# A minibinder on the strand and helix of an SHS2 domain

The binder covered a surface where a β-strand edge runs beside an α-helix in an SHS2 domain-containing protein from Desulfuromonadales. The strand offered backbone hydrogen bonds, and the helix presented a mix of nonpolar, polar and charged side chains. All structures and outcomes here were computed, and none was confirmed by experiment.

Target sequence: MRTHHLLEHTADMGIEAEGESLAELFVETGRGLRQMITGETVGSVSEEITVEITGGDREELLVNWLNEILYLFEIRGFFPAEFAIDEMDETHLRVRVGGERFDPARHPVEREVKAATYHQLVVEERDGTWRARVYVDL

Starting binder sequence: SLFDDVFDIELDFDYDADDEDSAEEFADAVEDIVDDIADDYGIDEDDYYIWIGLETEVDGEPVYSSFVNNVNPAAMVTGDASDFDLPIAVQRKR

Co-folded model of the target and the binder:
């Protein structure tokens, strides 16, 4: 089953996600970060951005993936509505991100997320299920 | 924010997707821009990521891509193009 939910602990906030593959896990963490930033906002797809990310291991790859979503929001002015992974292993990700121009009136910000972090970071597979826990700086 | 510095760079380069020399020259041009930014800001690659956006037009259709500086930028352009916008952001590791 594919799912995610947000973690909240005093001054810290995080995402916990599961997927049937590493690719589905990464999609669920991206959806979790989007939810943290803009809540249950439903976006549409009018544009597509091809993203290519690397990392030294799957933990760095996940942090870079989530920080790429922050880059899309903050630098590209882009609201990511849909994710389609084209290529993936534990150190490389190529994904097409469908979405639209970010507009504060259409995509109201609930939280300003500063960064994904390595704090208590978990990316693991057990019995065919991939799981991640990642905390962010607010 | 996560991003310490942001740059909006315009690159005027005639990219020929079928020419390996053009791909190499394009990659060199992007690398030169990144190196100039790194030198100007005293950026050590061990301490920073450099995030590169790429916006252009191929066959009349917009092409948008995003990558980190160790990815070959020619891999992100699938056809002939000539006018590139590069929104670049610097992000401290950790």
């Amino acid at each position: 089953m594919r799912t995610h939910h947000l973690l909240e602990h005093t001054a810290d906030m995080g995402i916990e996600a599961e997927g049937e593959s590493l690719a589905e896990l990464f999609v669920e963490t991206g959806r979790g970060l989007r939810q943290m930033i803009t809540g249950e906002t439903v976006g549409s797809v009018s544009e597509e951005i091809t993203v290519e990310i690397t990392g030294g291991d799957r933990e760095e790859l996940l942090v870079n993936w989530l920080n790429e979503i922050l880059y899309l929001f903050e630098i590209r002015g882009f609201f990511p509505a849909e994710f389609a992974i084209d290529e993936m292993d534990e150190t490389h990700l190529r994904v097409r991100v469908g979405g639209e121009r970010f507009d504060p009136a259409r995509h109201p910000v609930e939280r300003e997320v500063k960064a994904a972090t390595y704090h208590q970071l978990v990316v693991e597979e057990r019995d065919g299920t991939w799981r991640a826990r990642v905390y962010v700086d607010l | 924010s996560l991003f310490d510095d942001v740059f909006d760079i315009e690159l005027d380069f005639d990219y020929d997707a079928d020419d390996e020399d053009s791909a190499e020259e394009f990659a060199d041009a992007v690398e030169d821009i990144v190196d100039d930014i790194a030198d100007d800001y005293g950026i050590d690659e061990d301490d920073y990521y450099i995030w590169i956006g790429l916006e252009t037009e191929v066959d009349g259709e917009p092409v948008y891509s995003s990558f980190v500086n160790n990815v070959n930028p020619a891999a992100m352009v699938t056809g002939d193009a000539s006018d590139f916008d590069l929104p670049i952001a610097v992000q401290r590791k950790r």

The 94-residue binder paired its third strand with target Thr50 and Glu52. Its second and fourth strands and N-terminal loop lay against the target helix, between Asn64 and Arg76. Each mutant was built from, and compared with, the best design so far, called the working design.

## The strand pairing and the end of the helix

The first mutant combined F3M, S66Q and A75L, which together appeared highly detrimental to predicted binding. Binder Phe3 had rested on target Leu70, Tyr71, Glu74 and Ile75, while Ala75 only grazed target Arg94. Binder Ser66 had paired through its backbone with target Thr50 and Glu52 and hydrogen-bonded to Glu68. The mutant could not be placed reliably on the target, and no single substitution could be blamed.

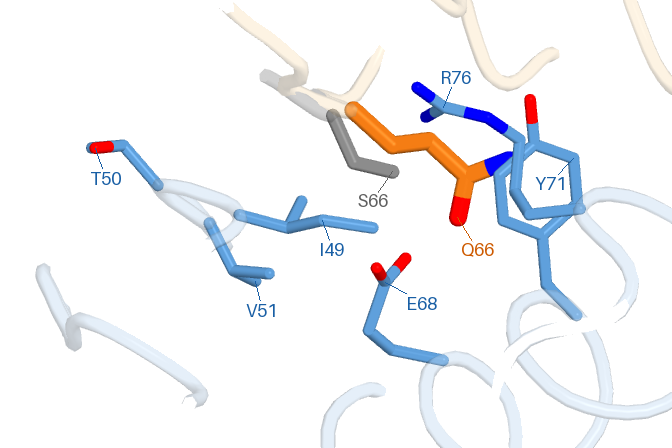
S66Q is overlaid on the earlier pose near target Thr50, Glu68 and Tyr71, with the old side chain gray, the new one orange and target residues blue. The close-ups each come from a single predicted structure, whose polar contacts are dashed; only those that persist from model to model count as bonds in the text.

With E55Q, the binder likely ranked far below the working design. Binder Glu55, on the second strand, had formed a salt bridge with target Arg76. Glutamine is similar in size but neutral, so the lost charge may explain why no dependable complex emerged.

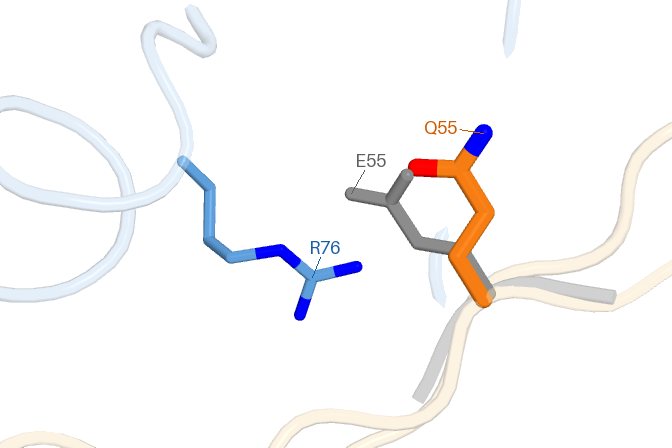
E55Q is overlaid on the earlier pose beside target Arg76.

Once S66R was introduced, binding was expected to decrease sharply. The small serine had fitted where the target's strand meets its helix, within reach of target Glu68. Arginine might in principle pair with that glutamate, but the binding mode became uncertain, suggesting too little room for a long side chain.

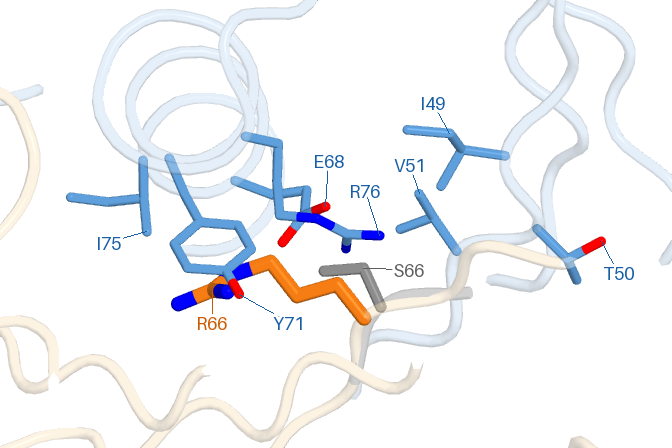
S66R is overlaid on the earlier pose among target Thr50, Val51, Glu68 and Tyr71.

## The helix face around Tyr71

Predicted affinity for the mutant carrying W51F, V68M and P87E went up. On the binder's second strand, Phe51 kept tryptophan's contacts with target Asn67, Glu68 and Tyr71 but gave up Asn64. Valine at binder position 68 had hardly reached the target, whereas the longer methionine lay against target Ile53, Thr54 and Asn64 and made a backbone hydrogen bond with Glu52.

On the fourth strand, binder Glu87 retained proline's backbone hydrogen bond to target Tyr71 and replaced simple packing against Arg76 with a salt bridge. Any of these changes could have contributed, and all three passed into the new working design.

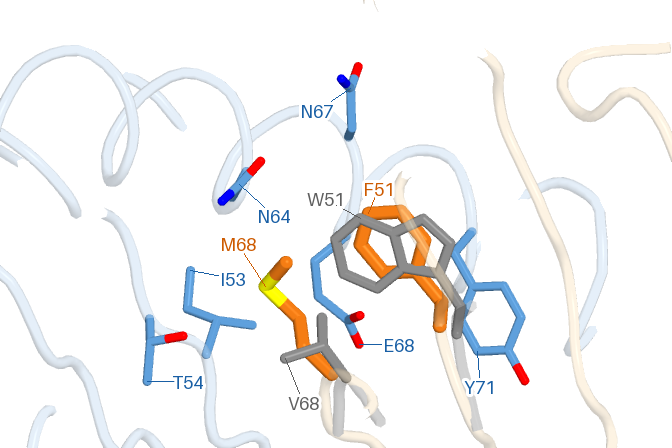
W51F and V68M are shown with target Ile53, Thr54, Asn64, Asn67, Glu68 and Tyr71.

L2N with I52F appeared strongly detrimental to predicted binding, leaving no trustworthy pose. Binder Leu2 had leaned on target Leu70 and Lys114, and Ile52 had only brushed target Tyr71. A polar asparagine may have suited that leucine surface poorly, or the phenylalanine may have disturbed the binder's own packing.

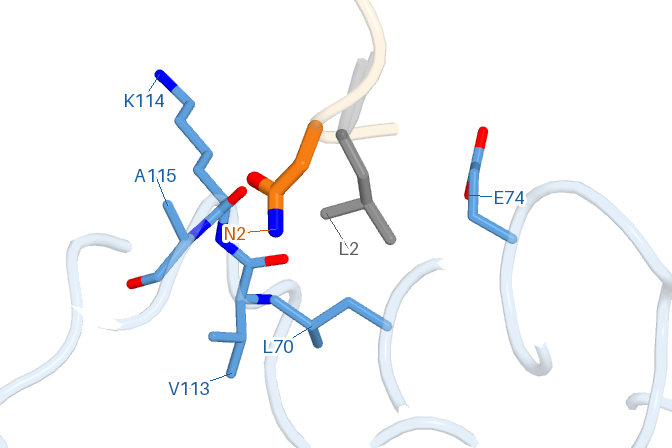
L2N is overlaid on the earlier pose near target Leu70, Glu74, Lys114 and Ala115.

With E87A, the binder likely ranked well below the working design. Alanine kept the backbone hydrogen bond to target Tyr71 but lost the salt bridge to Arg76. Farther away, binder Tyr64 lost its backbone pairing with target Thr50. Shortening the side chain may have let the interface shift, although this mutant could not separate length from charge.

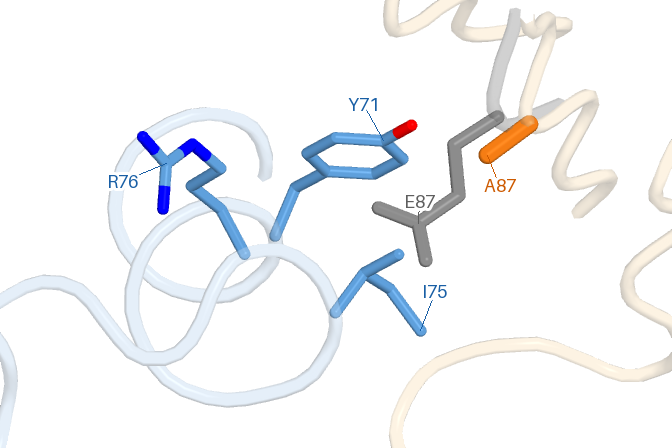
E87A is shown with target Tyr71, Ile75 and Arg76.

Once I52V, V71A and A89E were combined, binding was expected to fall steeply. Binder Ile52 had been marginal to the interface, Val71 had touched target Glu52, and Ala89 had sat against target Tyr71. Crowding a charge against that ring was one possible cause, but the complex was too uncertain to tell.

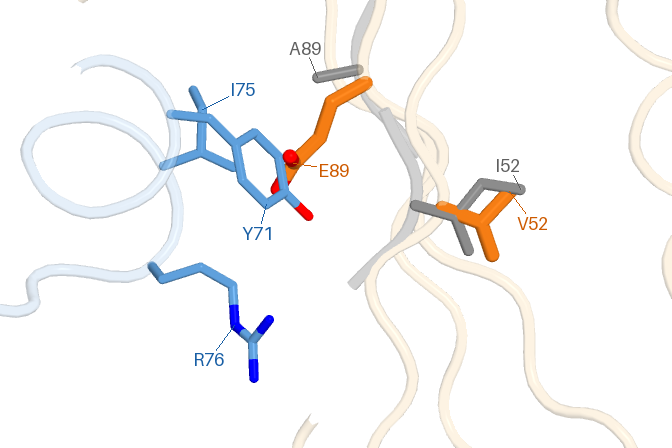
A89E and I52V are overlaid on the earlier pose near target Tyr71, Ile75 and Arg76.

Predicted affinity for the F3Q and E87Q mutant dropped markedly. Binder Phe3 had covered target Leu70, Tyr71 and Ile75, a largely nonpolar patch suited to an aromatic ring, whereas Gln3 made no lasting contact. Binder Gln87 lost both the hydrogen bond to target Tyr71 and the salt bridge to Arg76. Either substitution could have accounted for the decline.

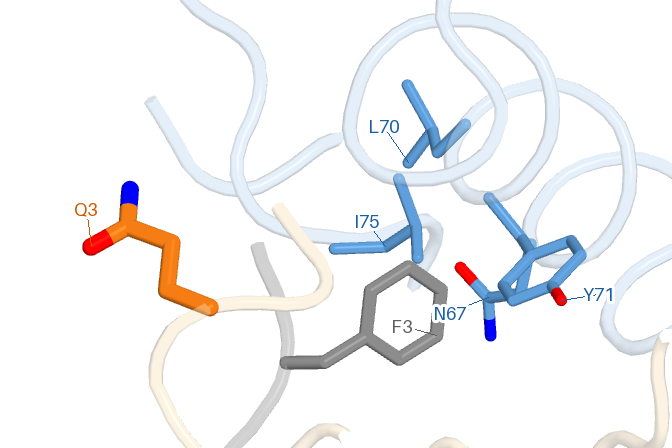
F3Q is shown with target Asn67, Leu70, Tyr71 and Ile75.

## The surface around Asn67 and Glu68

Q91M appeared beneficial to predicted binding and entered the working design. Glutamine on the binder's fourth strand had scarcely met target Asn67, but methionine packed against it. Elsewhere, binder Phe3 regained contact with target Glu74 and Ala89 with Ile75, while Met68 lost its backbone bond to Glu52. The flexible, unbranched methionine may have helped the binder settle against the helix.

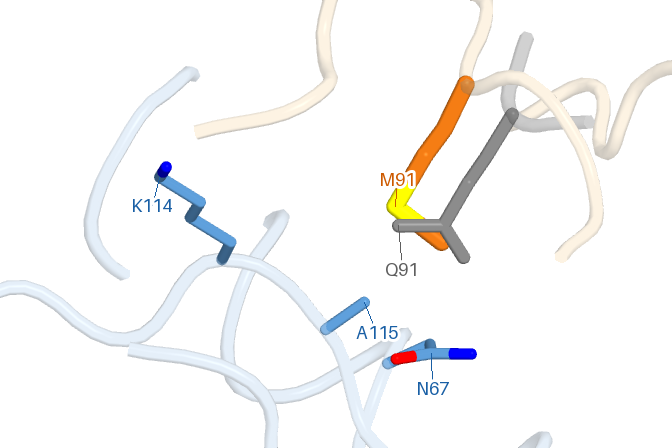
Q91M is shown with target Asn67, Lys114 and Ala115.

With M91L, the binder likely ranked far below the working design. Leucine still touched target Asn67, so the local contact did not explain the result. However, binder Phe3 lost target Leu70, Ser65 lost Thr50, and Ala75 lost its backbone hydrogen bond to Arg94. Since both residues are nonpolar, leucine's branched shape may have been the difficulty.

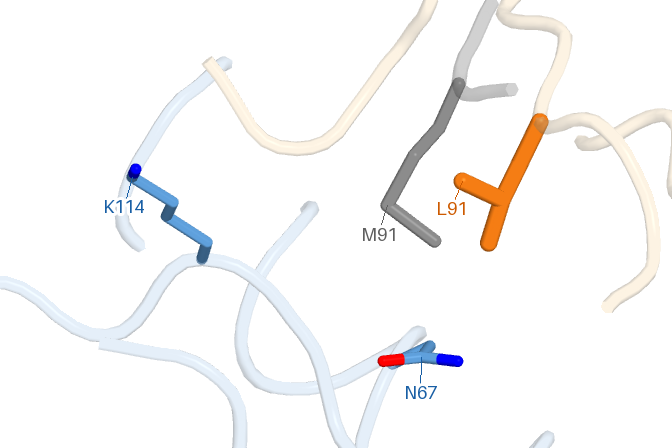
M91L is shown with target Asn67 and Lys114.

Once F51H, S66H and M76Y were made together, binding was expected to decrease greatly, and no convincing complex formed. Binder Phe51 had lain on target Asn67, Glu68 and Tyr71, and Met76 across target Thr50 and Glu52. Histidine was another bulky replacement for binder Ser66, consistent with crowding, though the other substitutions may also have mattered.

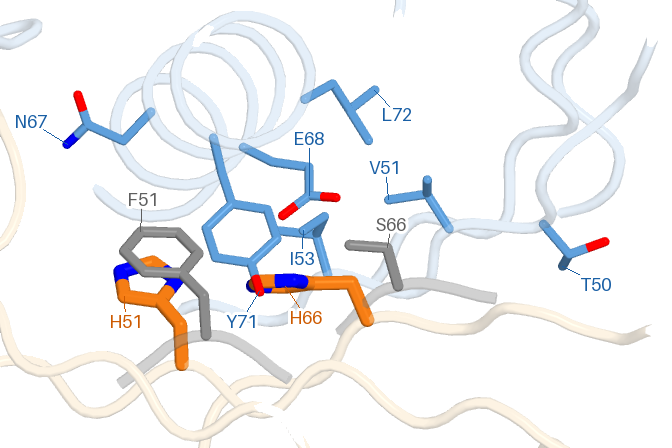
S66H and F51H are shown with target Thr50, Val51, Asn67, Glu68 and Tyr71.

## The N-terminus and the surroundings of Arg76

Predicted affinity for the S1P mutant stayed about the same, and the working design was retained. Binder Ser1 had hydrogen-bonded to target Glu74, while proline made no persistent contact. A bond at a mobile chain end probably contributed little.

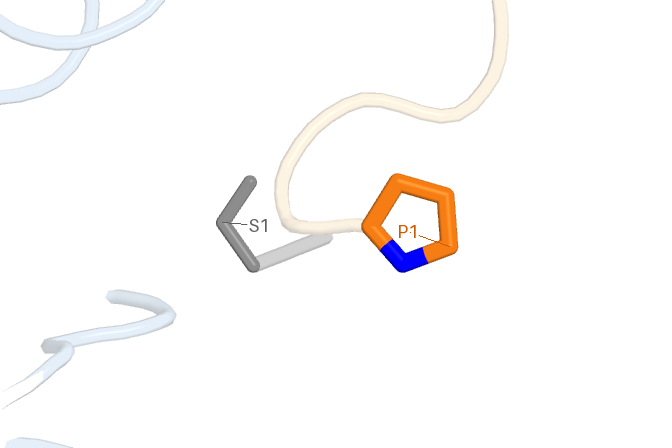
S1P is shown with the old binder overlaid on the new pose and no target residue near enough to draw.

E87K appeared inconsequential for predicted binding and was not kept. By this stage binder Glu87 showed no steady salt bridge. It hydrogen-bonded through its backbone to target Tyr71 and packed on Ile75, and lysine did both as well. Tolerance of a charge reversal suggested that a long side chain mattered more here than a negative one, which would also fit the alanine result. The equally long glutamine had been tried only alongside F3Q.

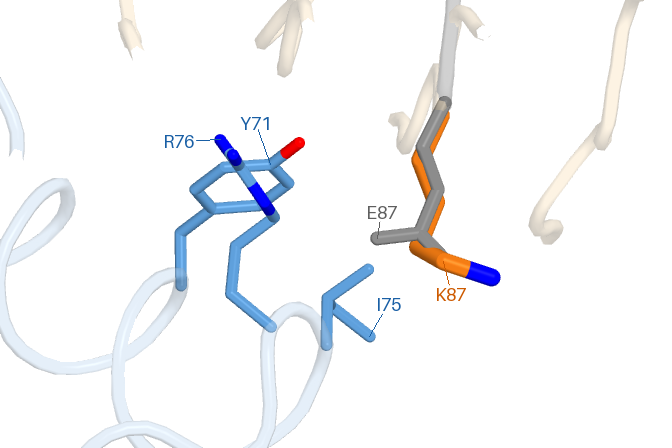
E87K is shown with target Tyr71, Ile75 and Arg76.

With S1A and E55D, the binder likely ranked above the working design, and both substitutions were carried forward. Binder Ala1 gave up the hydrogen bond to target Glu74, which neighboring Leu2 now touched. Binder Glu55 had by then lost steady contact with the target, and the shorter aspartate restored the salt bridge to target Arg76. That was a plausible source of the gain, but E55D was never tested alone.

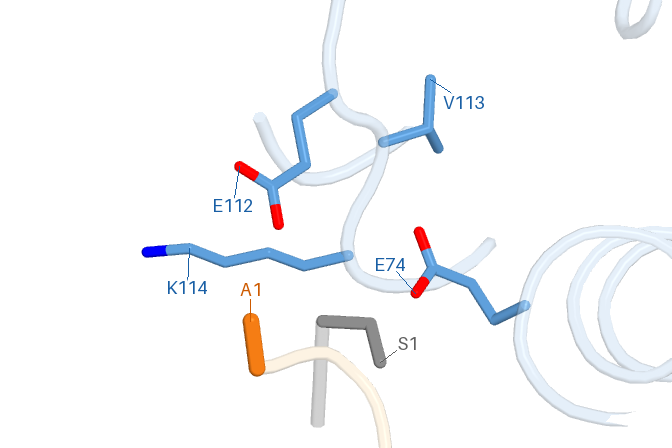
S1A is shown with target Glu74, Glu112, Val113 and Lys114.

Once Y49H, S66Y and A89Y were combined, binding was expected to weaken severely. Binder Tyr49 had only skirted the target near Asn64, but Ser66 sat within the strand pairing and Ala89 against target Tyr71 and Ile75. Tyrosines may have overfilled those two sites, though no pose was reliable enough to show it.

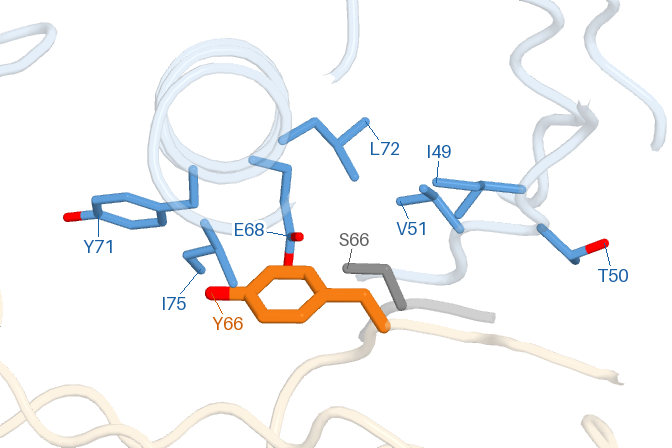
S66Y is overlaid on the earlier pose among target Thr50, Val51, Glu68, Tyr71 and Leu72.

Predicted affinity for the D55E, Y64W and R94F mutant went down, and it was set aside. Binder Glu55 kept the salt bridge to target Arg76, and Trp64 reproduced tyrosine's packing on target Glu47 and Ile49 and its backbone pairing with Thr50. At the binder's C-terminus, Arg94 had formed a salt bridge with target Asp137, whereas Phe94 rested on target Ala115. Binder Leu2 also lost target Leu70. The missing charge pair was a possible cause, but was not isolated.

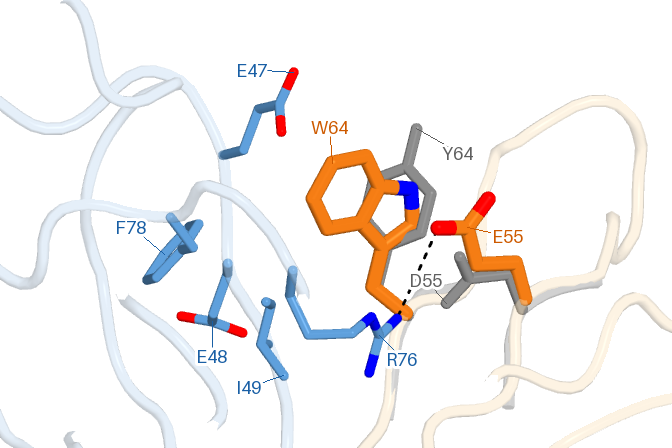
Y64W and D55E are shown with target Glu47, Glu48, Ile49, Arg76 and Phe78.

## The whole interface

The best design carried S1A, W51F, E55D, V68M, P87E and Q91M. Its interface was modelled with confidence, and it was predicted to bind far better than the starting design.

Final binder sequence: ALFDDVFDIELDFDYDADDEDSAEEFADAVEDIVDDIADDYGIDEDDYYIFIGLDTEVDGEPVYSSFMNNVNPAAMVTGDASDFDLEIAVMRKR

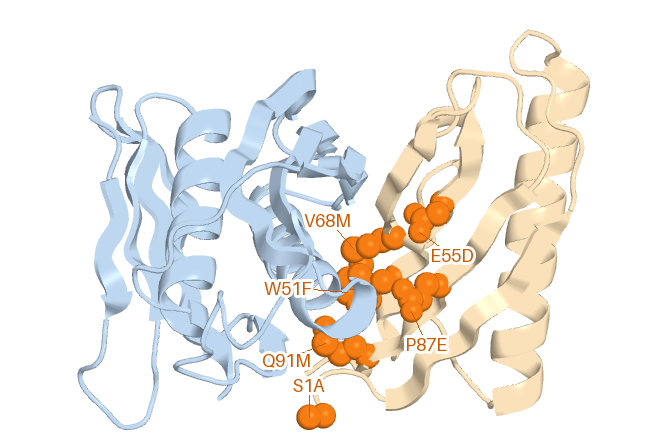
The final complex is shown with the target pale blue, the binder pale orange and the side chains that differ from the start as orange spheres.

Along the target's strand, the predictions favored backbone pairing with Thr50 and Glu52 through binder Tyr64 and Ser66, with a small side chain at position 66. Every larger replacement there came with an uncertain pose, although only arginine was tested alone.

On the target helix, they favored nonpolar cover for Leu70, Tyr71 and Ile75 from binder Leu2, Phe3, Phe51 and a small Ala89, though that evidence came from combined substitutions. Binder position 91 did best with methionine against target Asn67. Position 55 suited an acid facing target Arg76, and position 87 accepted a long side chain of either charge. Binder Arg94 opposite target Asp137 seemed worth keeping, while position 1 was tolerant.

The predictions argued against bulk at binder position 66, a neutral amide at 55, alanine in place of Glu87 and leucine at 91. More tentatively, they disfavored polar residues at positions 2, 3 and 51 and larger ones at 89.